Interviewer: The target is an FHA domain-containing protein from Nocardioides lijunqiniae, with this sequence: MSTISIQSPTGTWASEQPRTFRVGREADNDIVAVEPTVSRRHAEIRAAGDGWEVVDLGSTHGTRVDGQPVRQALLSGTTTLSFGAQDEALTLRVTVTGAVAPPPPPPPSAPMAGFPPSPQVPQGPPAPPVPAYPQAPPVGAT

The starting minibinder is: SGALERALRAIPRDQADYMRNLAVIQRKNFERFLQALRDDRSGDPARRRAITEAYLAGVVQATRYVMGRMRARAERRLRAALQ

Backbone model:
């Protein structure tokens, strides 16, 4: 069984054992999305044989693997998954390791260009500007 | 204008939704943190400190992310309404 590692902006998950990670806006998902364009029950990332797959559960705005729309896809190496409309998608970085031989590297094309020095490489959060407290009156409480 | 009035109604609703979802995320992250402490059988105080520091950093990271998404959506609605 290959190992999966899933990195989201709000948490990380890993497994060496077969399991299912549910992705969506509903609170009972494993990976809970805040993006409104993600469906309540959007997708599953789950064991498939000795490997891992992503399956879209009939979402409104679809699921993409490395930018390509999919209904279902096997996952290998390092991939970027996105769920929802492209301007407001949840993005996950997924790494699958520990299989037999590593798959060949993807072709050298611009969209898959190796590793962007992604936010993951400098794992500390970017130093955010100190948020200026809004000087305007606050909107109503809720 | 009508577009501005629609944005004024939608932005607070969006913000309430983001805050609700952040609370769910933080609760689940806390539950995973407690499980990590239970799974640690080392008795090593340095390891417990490391687990705790990772959790606390995660609280800040998730909060920053959600606030950024909330700000970006409000900004997009205002830009559309003020054209």
């Amino acid at each position: 069984m290959s190992t999966i590692s899933i990195q989201s902006p709000t948490g990380t998950w890993a497994s060496e054992q077969p399991r299912t990670f549910r992705v969506g806006r509903e609170a009972d998902n494993d990976i809970v999305a805040v993006e409104p364009t993600v469906s309540r029950r959007h997708a599953e990332i789950r064991a498939a044989g000795d490997g891992w797959e992503v399956v879209d559960l009939g979402s409104t705005h679809g699921t993409r693997v490395d930018g390509q729309p999919v209904r279902q896809a096997l996952l290998s190496g390092t991939t970027t998954l996105s769920f929802g409309a492209q301007d407001e998608a949840l993005t996950l970085r997924v790494t699958v390791t520990g299989a037999v031989a590593p798959p060949p590297p993807p072709p050298p094309s611009a969209p898959m260009a190796g590793f962007p020095p992604s936010p993951q490489v400098p794992q500390g959060p970017p130093a955010p500007p100190v948020p200026a407290y809004p000087q305007a009156p606050p909107v109503g409480a809720t | 204008s009508g577009a501005l009035e629609r944005a004024l109604r939608a932005i607070p609703r969006d913000q309430a939704d983001y805050m609700r979802n952040l609370a769910v995320i933080q609760r689940k992250n806390f539950e995973r943190f407690l499980q990590a402490l239970r799974d640690d059988r080392s008795g090593d105080p340095a390891r417990r400190r490391a687990i705790t520091e990772a959790y606390l950093a995660g609280v800040v990271q998730a909060t920053r992310y959600v606030m950024g998404r909330m700000r970006a959506r409000a900004e997009r609605r205002l830009r559309a309404a003020l054209q």

Designer: Every structure and outcome here is computed, not measured.

Interviewer: The first mutant puts glutamate in place of the binder's Tyr18, glycine in place of Arg32 and arginine in place of Gln61. What happens?

Designer: On the target, Tyr18 rests on Val34 and Pro36, Arg32 lies against Trp13, and Gln61 grazes Pro9. The mutant is predicted to destabilize the complex severely. Positions 18 and 32 lose their contacts, and Arg61 only brushes the surface. Giving up two packing side chains probably costs most.

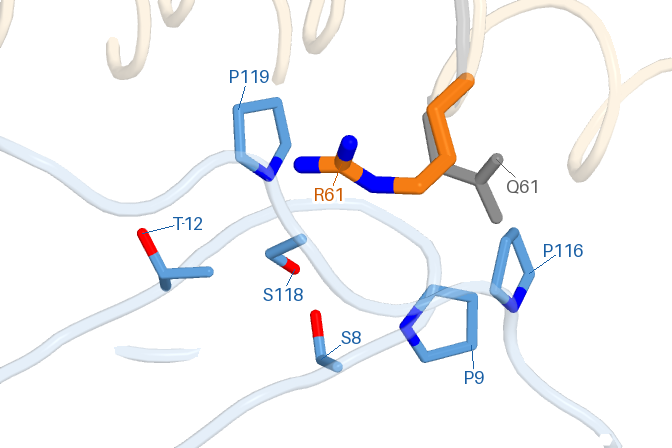
Arginine in place of Gln61 near the target's Ser8, Pro9 and Thr12, with the old side chain gray, the new one orange and target residues blue. Throughout, dashed lines are the polar contacts of just the one model drawn; the text goes by what most predictions agree on, which may be fewer bonds.

Interviewer: What about aspartate in place of Ile25 and proline in place of Gln61?

Designer: Ile25, in the first helix, sits against the target's Thr10 and Val32, while Gln61 is peripheral. The modelled interface deteriorates. Asp25 hydrogen-bonds to Thr10 but leaves Val32, and Pro61 contacts nothing steadily. A charge probably suits that nonpolar spot poorly, and proline may strain the second helix.

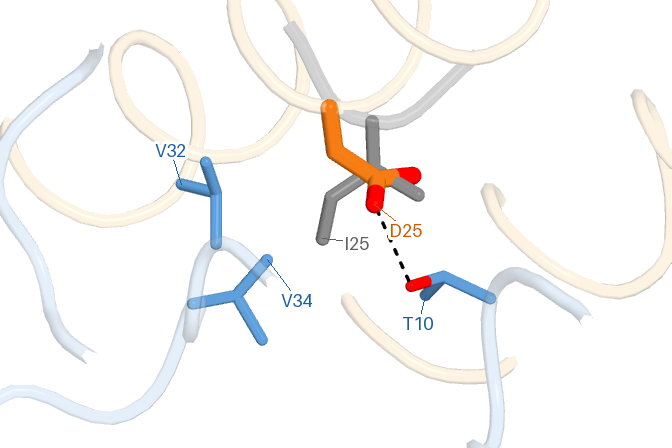
Aspartate in place of Ile25, with the target's Thr10, Val32 and Val34.

Interviewer: And alanine in place of Tyr18, phenylalanine in place of Asn21 and lysine in place of Tyr65?

Designer: Tyr18 and Asn21 share the target's Val34. Tyr65 covers its Pro9, Thr10 and Glu35, hydrogen-bonding to the last. This comes out far behind the reference, still the starting design, in the prediction. The binder cannot be placed reliably, so new contacts are unknown. Removing both aromatic rings is a plausible cause.

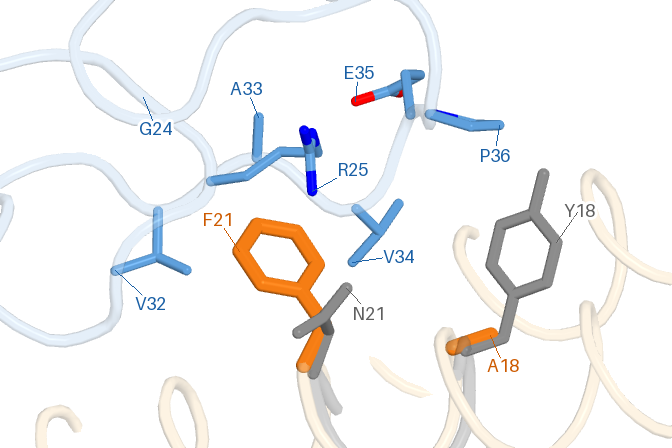
Phenylalanine in place of Asn21 and alanine in place of Tyr18, overlaid on the earlier pose near the target's Arg25, Val34 and Pro36.

Interviewer: Suppose we put aspartate in place of Gln61 and glutamate in place of Arg69.

Designer: Gln61 skims the target's Pro9, and Arg69 forms a salt bridge with its Glu35 and leans on Glu88. The pair is predicted to be damaging. Asp61 stays marginal, while Glu69 meets Val34 and lies close to Glu35, likely trading attraction for repulsion.

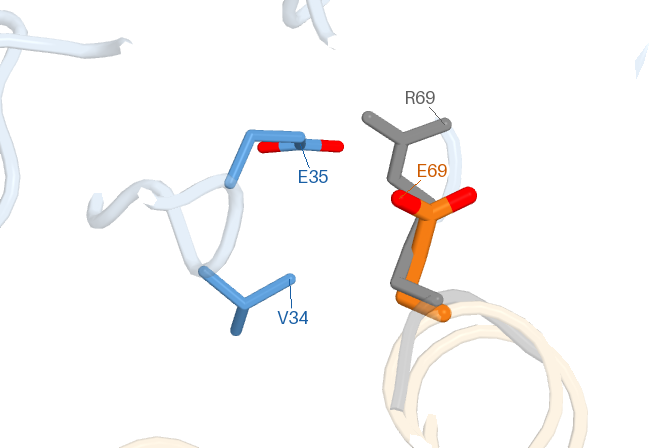
Glutamate in place of Arg69, beside the target's Val34 and Glu35.

Interviewer: How about phenylalanine in place of Arg32, histidine in place of Ala62 and threonine in place of Arg76?

Designer: The old residues meet the target at Trp13, Thr10 and the acidic Asp87–Glu88 pair, respectively. The modelled interface deteriorates sharply. His62 keeps Thr10, but Phe32 leaves Trp13 and Thr76 cannot replace the salt bridges. The binder's Asn29 also loses its hydrogen bond to the Thr10 backbone. Several losses probably add up.

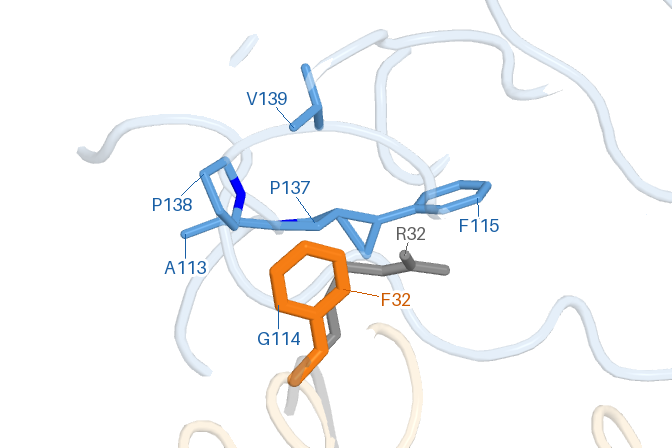
Phenylalanine in place of Arg32, with target residues including Phe115, Pro138 and Val139.

Interviewer: What follows from serine in place of Ile25 and leucine in place of Ala62?

Designer: Both old residues touch the target's Thr10, and Ile25 also reaches Val32. The mutant comes out behind in the prediction. Ser25 makes only glancing contacts. Leu62 keeps Thr10, but the binder shifts and Arg32 leaves the target's Trp13. Serine may be too small, or leucine too bulky.

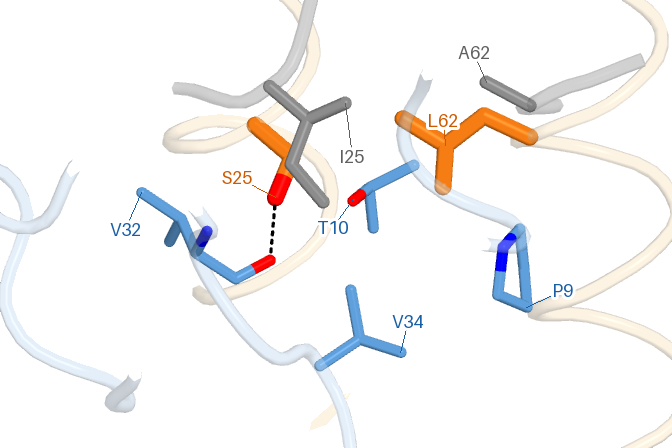
Serine in place of Ile25 and leucine in place of Ala62, near the target's Pro9, Thr10, Val32 and Val34.

Interviewer: Take phenylalanine in place of both Tyr18 and Asn21, with lysine in place of Arg32.

Designer: Tyr18 covers the target's Val34 and Pro36, Asn21 touches Val34, and Arg32 meets Trp13. The combination is predicted to stabilize the complex and becomes the reference. Phe18 keeps both partners, Phe21 spans Val34 and Arg25, and Lys32 hydrogen-bonds to the Thr12 backbone. More nonpolar cover around Val34 may help, though no replacement is isolated.

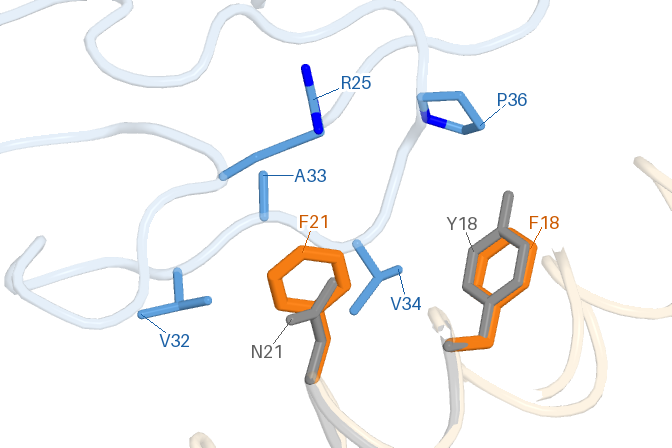
Phenylalanine in place of Asn21 and Tyr18, near the target's Arg25, Val34 and Pro36.

Interviewer: What about serine in place of Val24, glycine in place of Ala57 and arginine in place of Gln61?

Designer: In this reference, Val24 touches the target's Ala27, and the other two lie against Pro134 in its proline-rich tail. The mutant is predicted to be very damaging. Those contacts vanish, Arg61 merely grazes Pro9, and the binder's Ile25 and Lys28 slip off the target's Val32. Smaller side chains probably remove support, and glycine may loosen the helix.

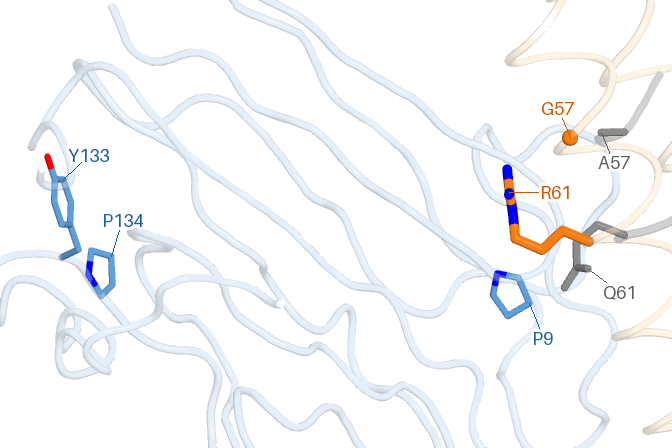
Arginine in place of Gln61 and glycine in place of Ala57, with the target's Pro9, Tyr133 and Pro134.

Interviewer: And proline in place of Phe21, with arginine in place of Lys32?

Designer: Phe21 lies across the target's Arg25 and Val34, and Lys32 bonds to its Thr12 backbone. The modelled interface improves, and both replacements carry forward. Pro21 keeps Val34, Arg32 regains Trp13, and the binder's Arg69 gains a hydrogen bond to the target's Ala89 backbone. Arginine's flat end may suit the tryptophan ring. The contacts don't explain how the helix accommodates proline.

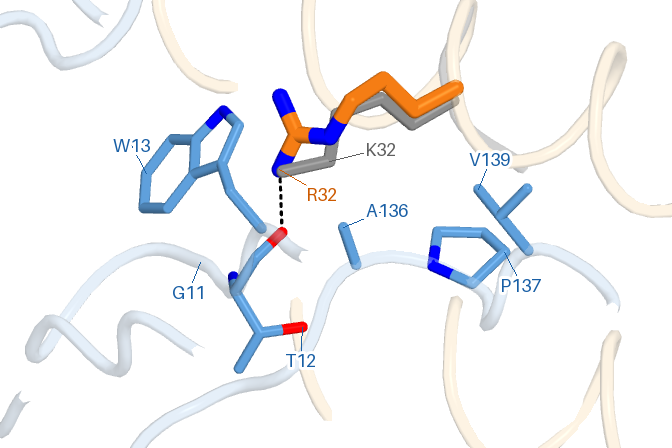
Arginine in place of Lys32, beside the target's Gly11, Thr12 and Trp13.

Interviewer: What does methionine in place of Ala54 do, alongside phenylalanine in place of Tyr65?

Designer: Ala54 has no stable partner, while Tyr65 covers the target's Pro9, Thr10 and Glu35. This is predicted to destabilize the complex. Met54 reaches Ala136 in the target's tail, but Phe65 retains only Pro9. The missing hydroxyl, which bonded to Glu35, may have held the ring in position.

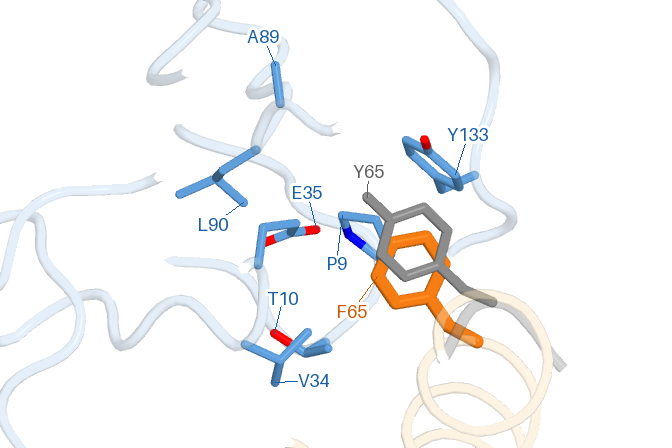
Phenylalanine in place of Tyr65, with the target's Pro9, Thr10 and Glu35.

Interviewer: Then tyrosine in place of Ala54 and leucine in place of Arg69?

Designer: Ala54 is free of the target, whereas Arg69 engages its Glu35, Glu88 and Ala89 backbone. The prediction puts this mutant behind. Tyr54 hydrogen-bonds to the target's Thr12 and meets Tyr133, while Leu69 only rests on Glu35. A nonpolar side chain may fit poorly among those acids.

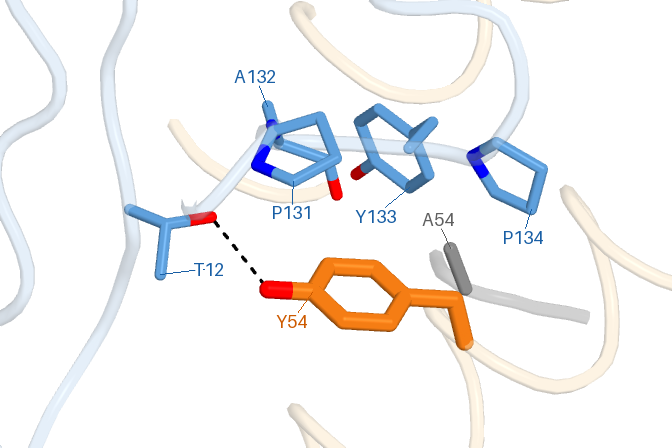
Tyrosine in place of Ala54, near the target's Thr12 and Tyr133.

Interviewer: How does leucine in place of Phe18 fare, with phenylalanine in place of Asp39?

Designer: Phe18 spans the target's Val34 and Pro36, and Asp39 has no lasting contact. The modelled interface deteriorates. Leu18 holds only Val34, Phe39 finds no partner, and the binder's Arg69 loses its salt bridge and hydrogen bond. Covering Pro36 seems to need a ring.

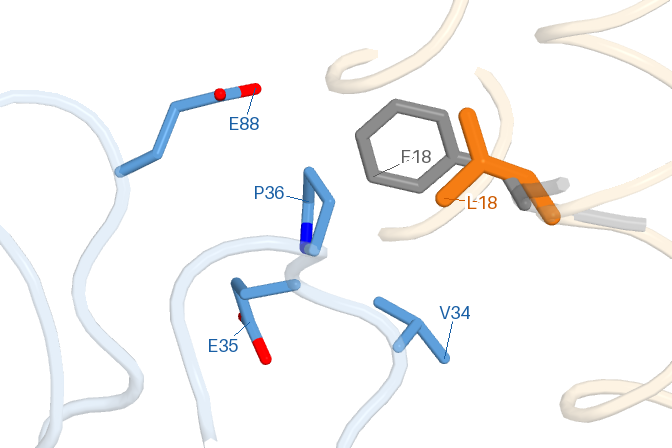
Leucine in place of Phe18, with the target's Val34, Glu35 and Pro36.

Interviewer: Consider tyrosine in place of Phe18, histidine in place of Phe33 and leucine in place of Arg73.

Designer: Phe18 and Arg73 both touch the target's Pro36, and Arg73 forms a salt bridge with Glu88. Phe33 is outside the interface. The set is predicted to be damaging. Tyr18 keeps Val34 and Pro36, but neither His33 nor Leu73 engages the target. The lost salt bridge is a likely cause, though His33 could also disturb the binder's fold.

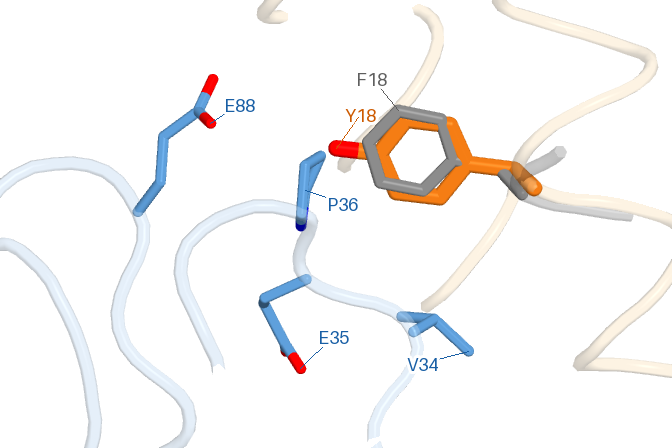
Tyrosine in place of Phe18, near the target's Val34, Pro36 and Glu88.

Interviewer: What about leucine in place of Pro21 and arginine in place of Glu53?

Designer: Pro21 touches the target's Val34, and Glu53 has no steady partner. The pair is predicted to be advantageous, making it the new reference. Leu21 keeps Val34 and Arg53 stays free, so the contacts don't explain the gain. Leucine may restore a more regular helix, or the charge reversal may help.

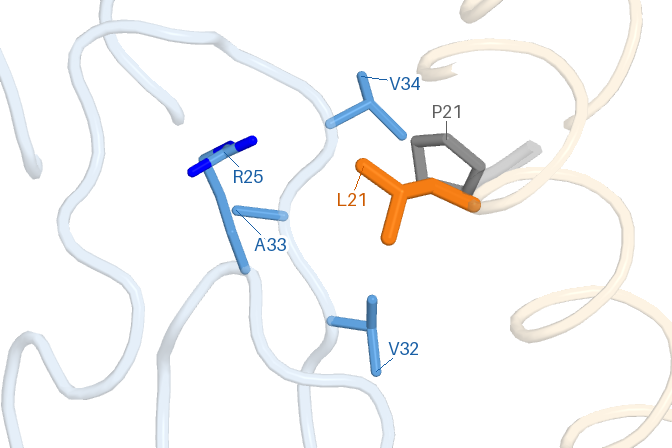
Leucine in place of Pro21, with the target's Arg25, Val32 and Val34.

Interviewer: And lysine in place of Leu21, with tryptophan in place of Lys28?

Designer: Leu21 rests on the target's Val34. Lys28 lies along its Val32 and hydrogen-bonds to the Ala27 and Asn29 backbones. The mutant falls far behind in the prediction. Lys21 keeps Val34 but brings positive charge near the target's Arg25, and Trp28 only skims Trp13 and Asp30. Repulsion and lost hydrogen bonds probably both contribute.

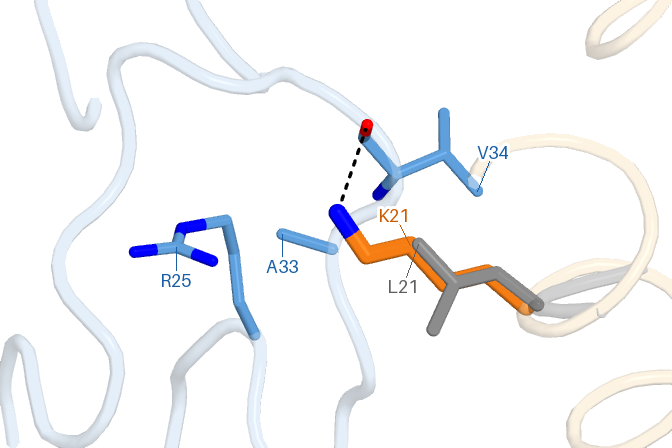
Lysine in place of Leu21, beside the target's Arg25, Ala33 and Val34.

Interviewer: Suppose we have serine in place of Ile25, isoleucine in place of Ala57 and valine in place of Arg69.

Designer: Ile25 contacts the target's Thr10 and Val32, Arg69 holds its Glu35 and Ala89 backbone, and Ala57 now has no partner. This is predicted to destabilize the complex greatly. Ser25 hardly reaches the target, neither Ile57 nor Val69 makes steady contact, and the binder's Tyr65 leaves Thr10. Shorter side chains likely weaken the grip of both helices.

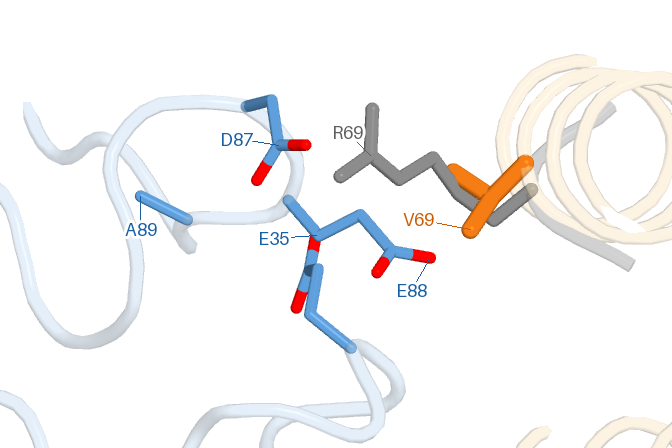
Valine in place of Arg69, with the target's Glu35, Asp87, Glu88 and Ala89.

Interviewer: What happens with serine in place of Gly58 and glutamine in place of Arg69?

Designer: Gly58 has no regular contact, and Arg69 again links to the target's Glu35 and Ala89. The pair is predicted to be tolerated, with about the same result, so the reference stays. Ser58 brushes the target's tail and Gln69 settles against Val34. The salt bridge seems dispensable here, perhaps because glutamine is long, polar and uncharged.

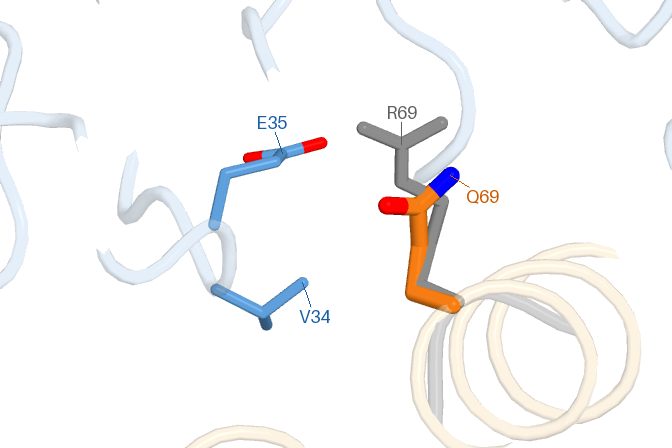
Glutamine in place of Arg69, near the target's Val34 and Glu35.

Interviewer: And valine in place of Leu21, with glutamate in place of Tyr65?

Designer: Leu21 meets the target's Val34, and Tyr65 spans its Pro9, Thr10 and Glu35. The modelled interface deteriorates badly. Val21 keeps Val34, but Glu65 holds only Pro9. Losing the ring and its hydrogen bond is the likelier cause.

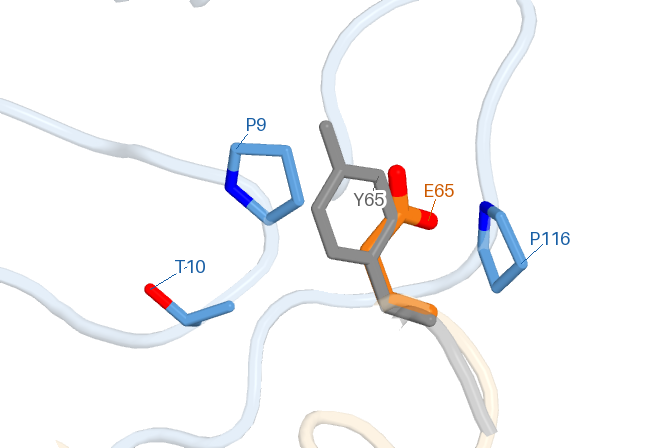
Glutamate in place of Tyr65, with the target's Pro9 and Thr10.

Interviewer: Which design is best overall?

Designer: The current reference, which comes out far ahead of the start in the prediction and has a confidently modelled interface. It carries phenylalanine in place of Tyr18, leucine in place of Asn21 and arginine in place of Glu53: SGALERALRAIPRDQADFMRLLAVIQRKNFERFLQALRDDRSGDPARRRAITRAYLAGVVQATRYVMGRMRARAERRLRAALQ

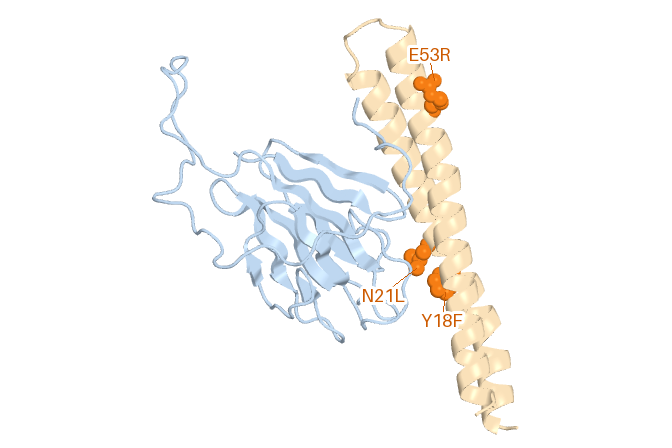
The final complex, with the target pale blue, the binder pale orange and side chains that differ from the start as orange spheres.

Interviewer: What does this target want from a binder?

Designer: The predictions favor nonpolar cover from the first helix: an aromatic ring at 18 over the target's Val34 and Pro36, an uncharged residue such as leucine at 21, and isoleucine at 25 against Thr10 and Val32. Beside these, the binder's Lys28 and Asn29 bond to the target's backbone, and Arg32 lies on Trp13.

On the second helix, they favor a small residue at 62, tyrosine at 65 with its hydroxyl on the target's Glu35, and arginines at 73 and 76 facing Asp87 and Glu88. Position 69 appears to accept arginine or glutamine.

They disfavor acidic or nonpolar residues at 69, positive charge at 21, small polar residues at 25, and giving up central contacts while gaining ones on the proline-rich tail. Since every mutant combines replacements, each of these preferences remains an inference.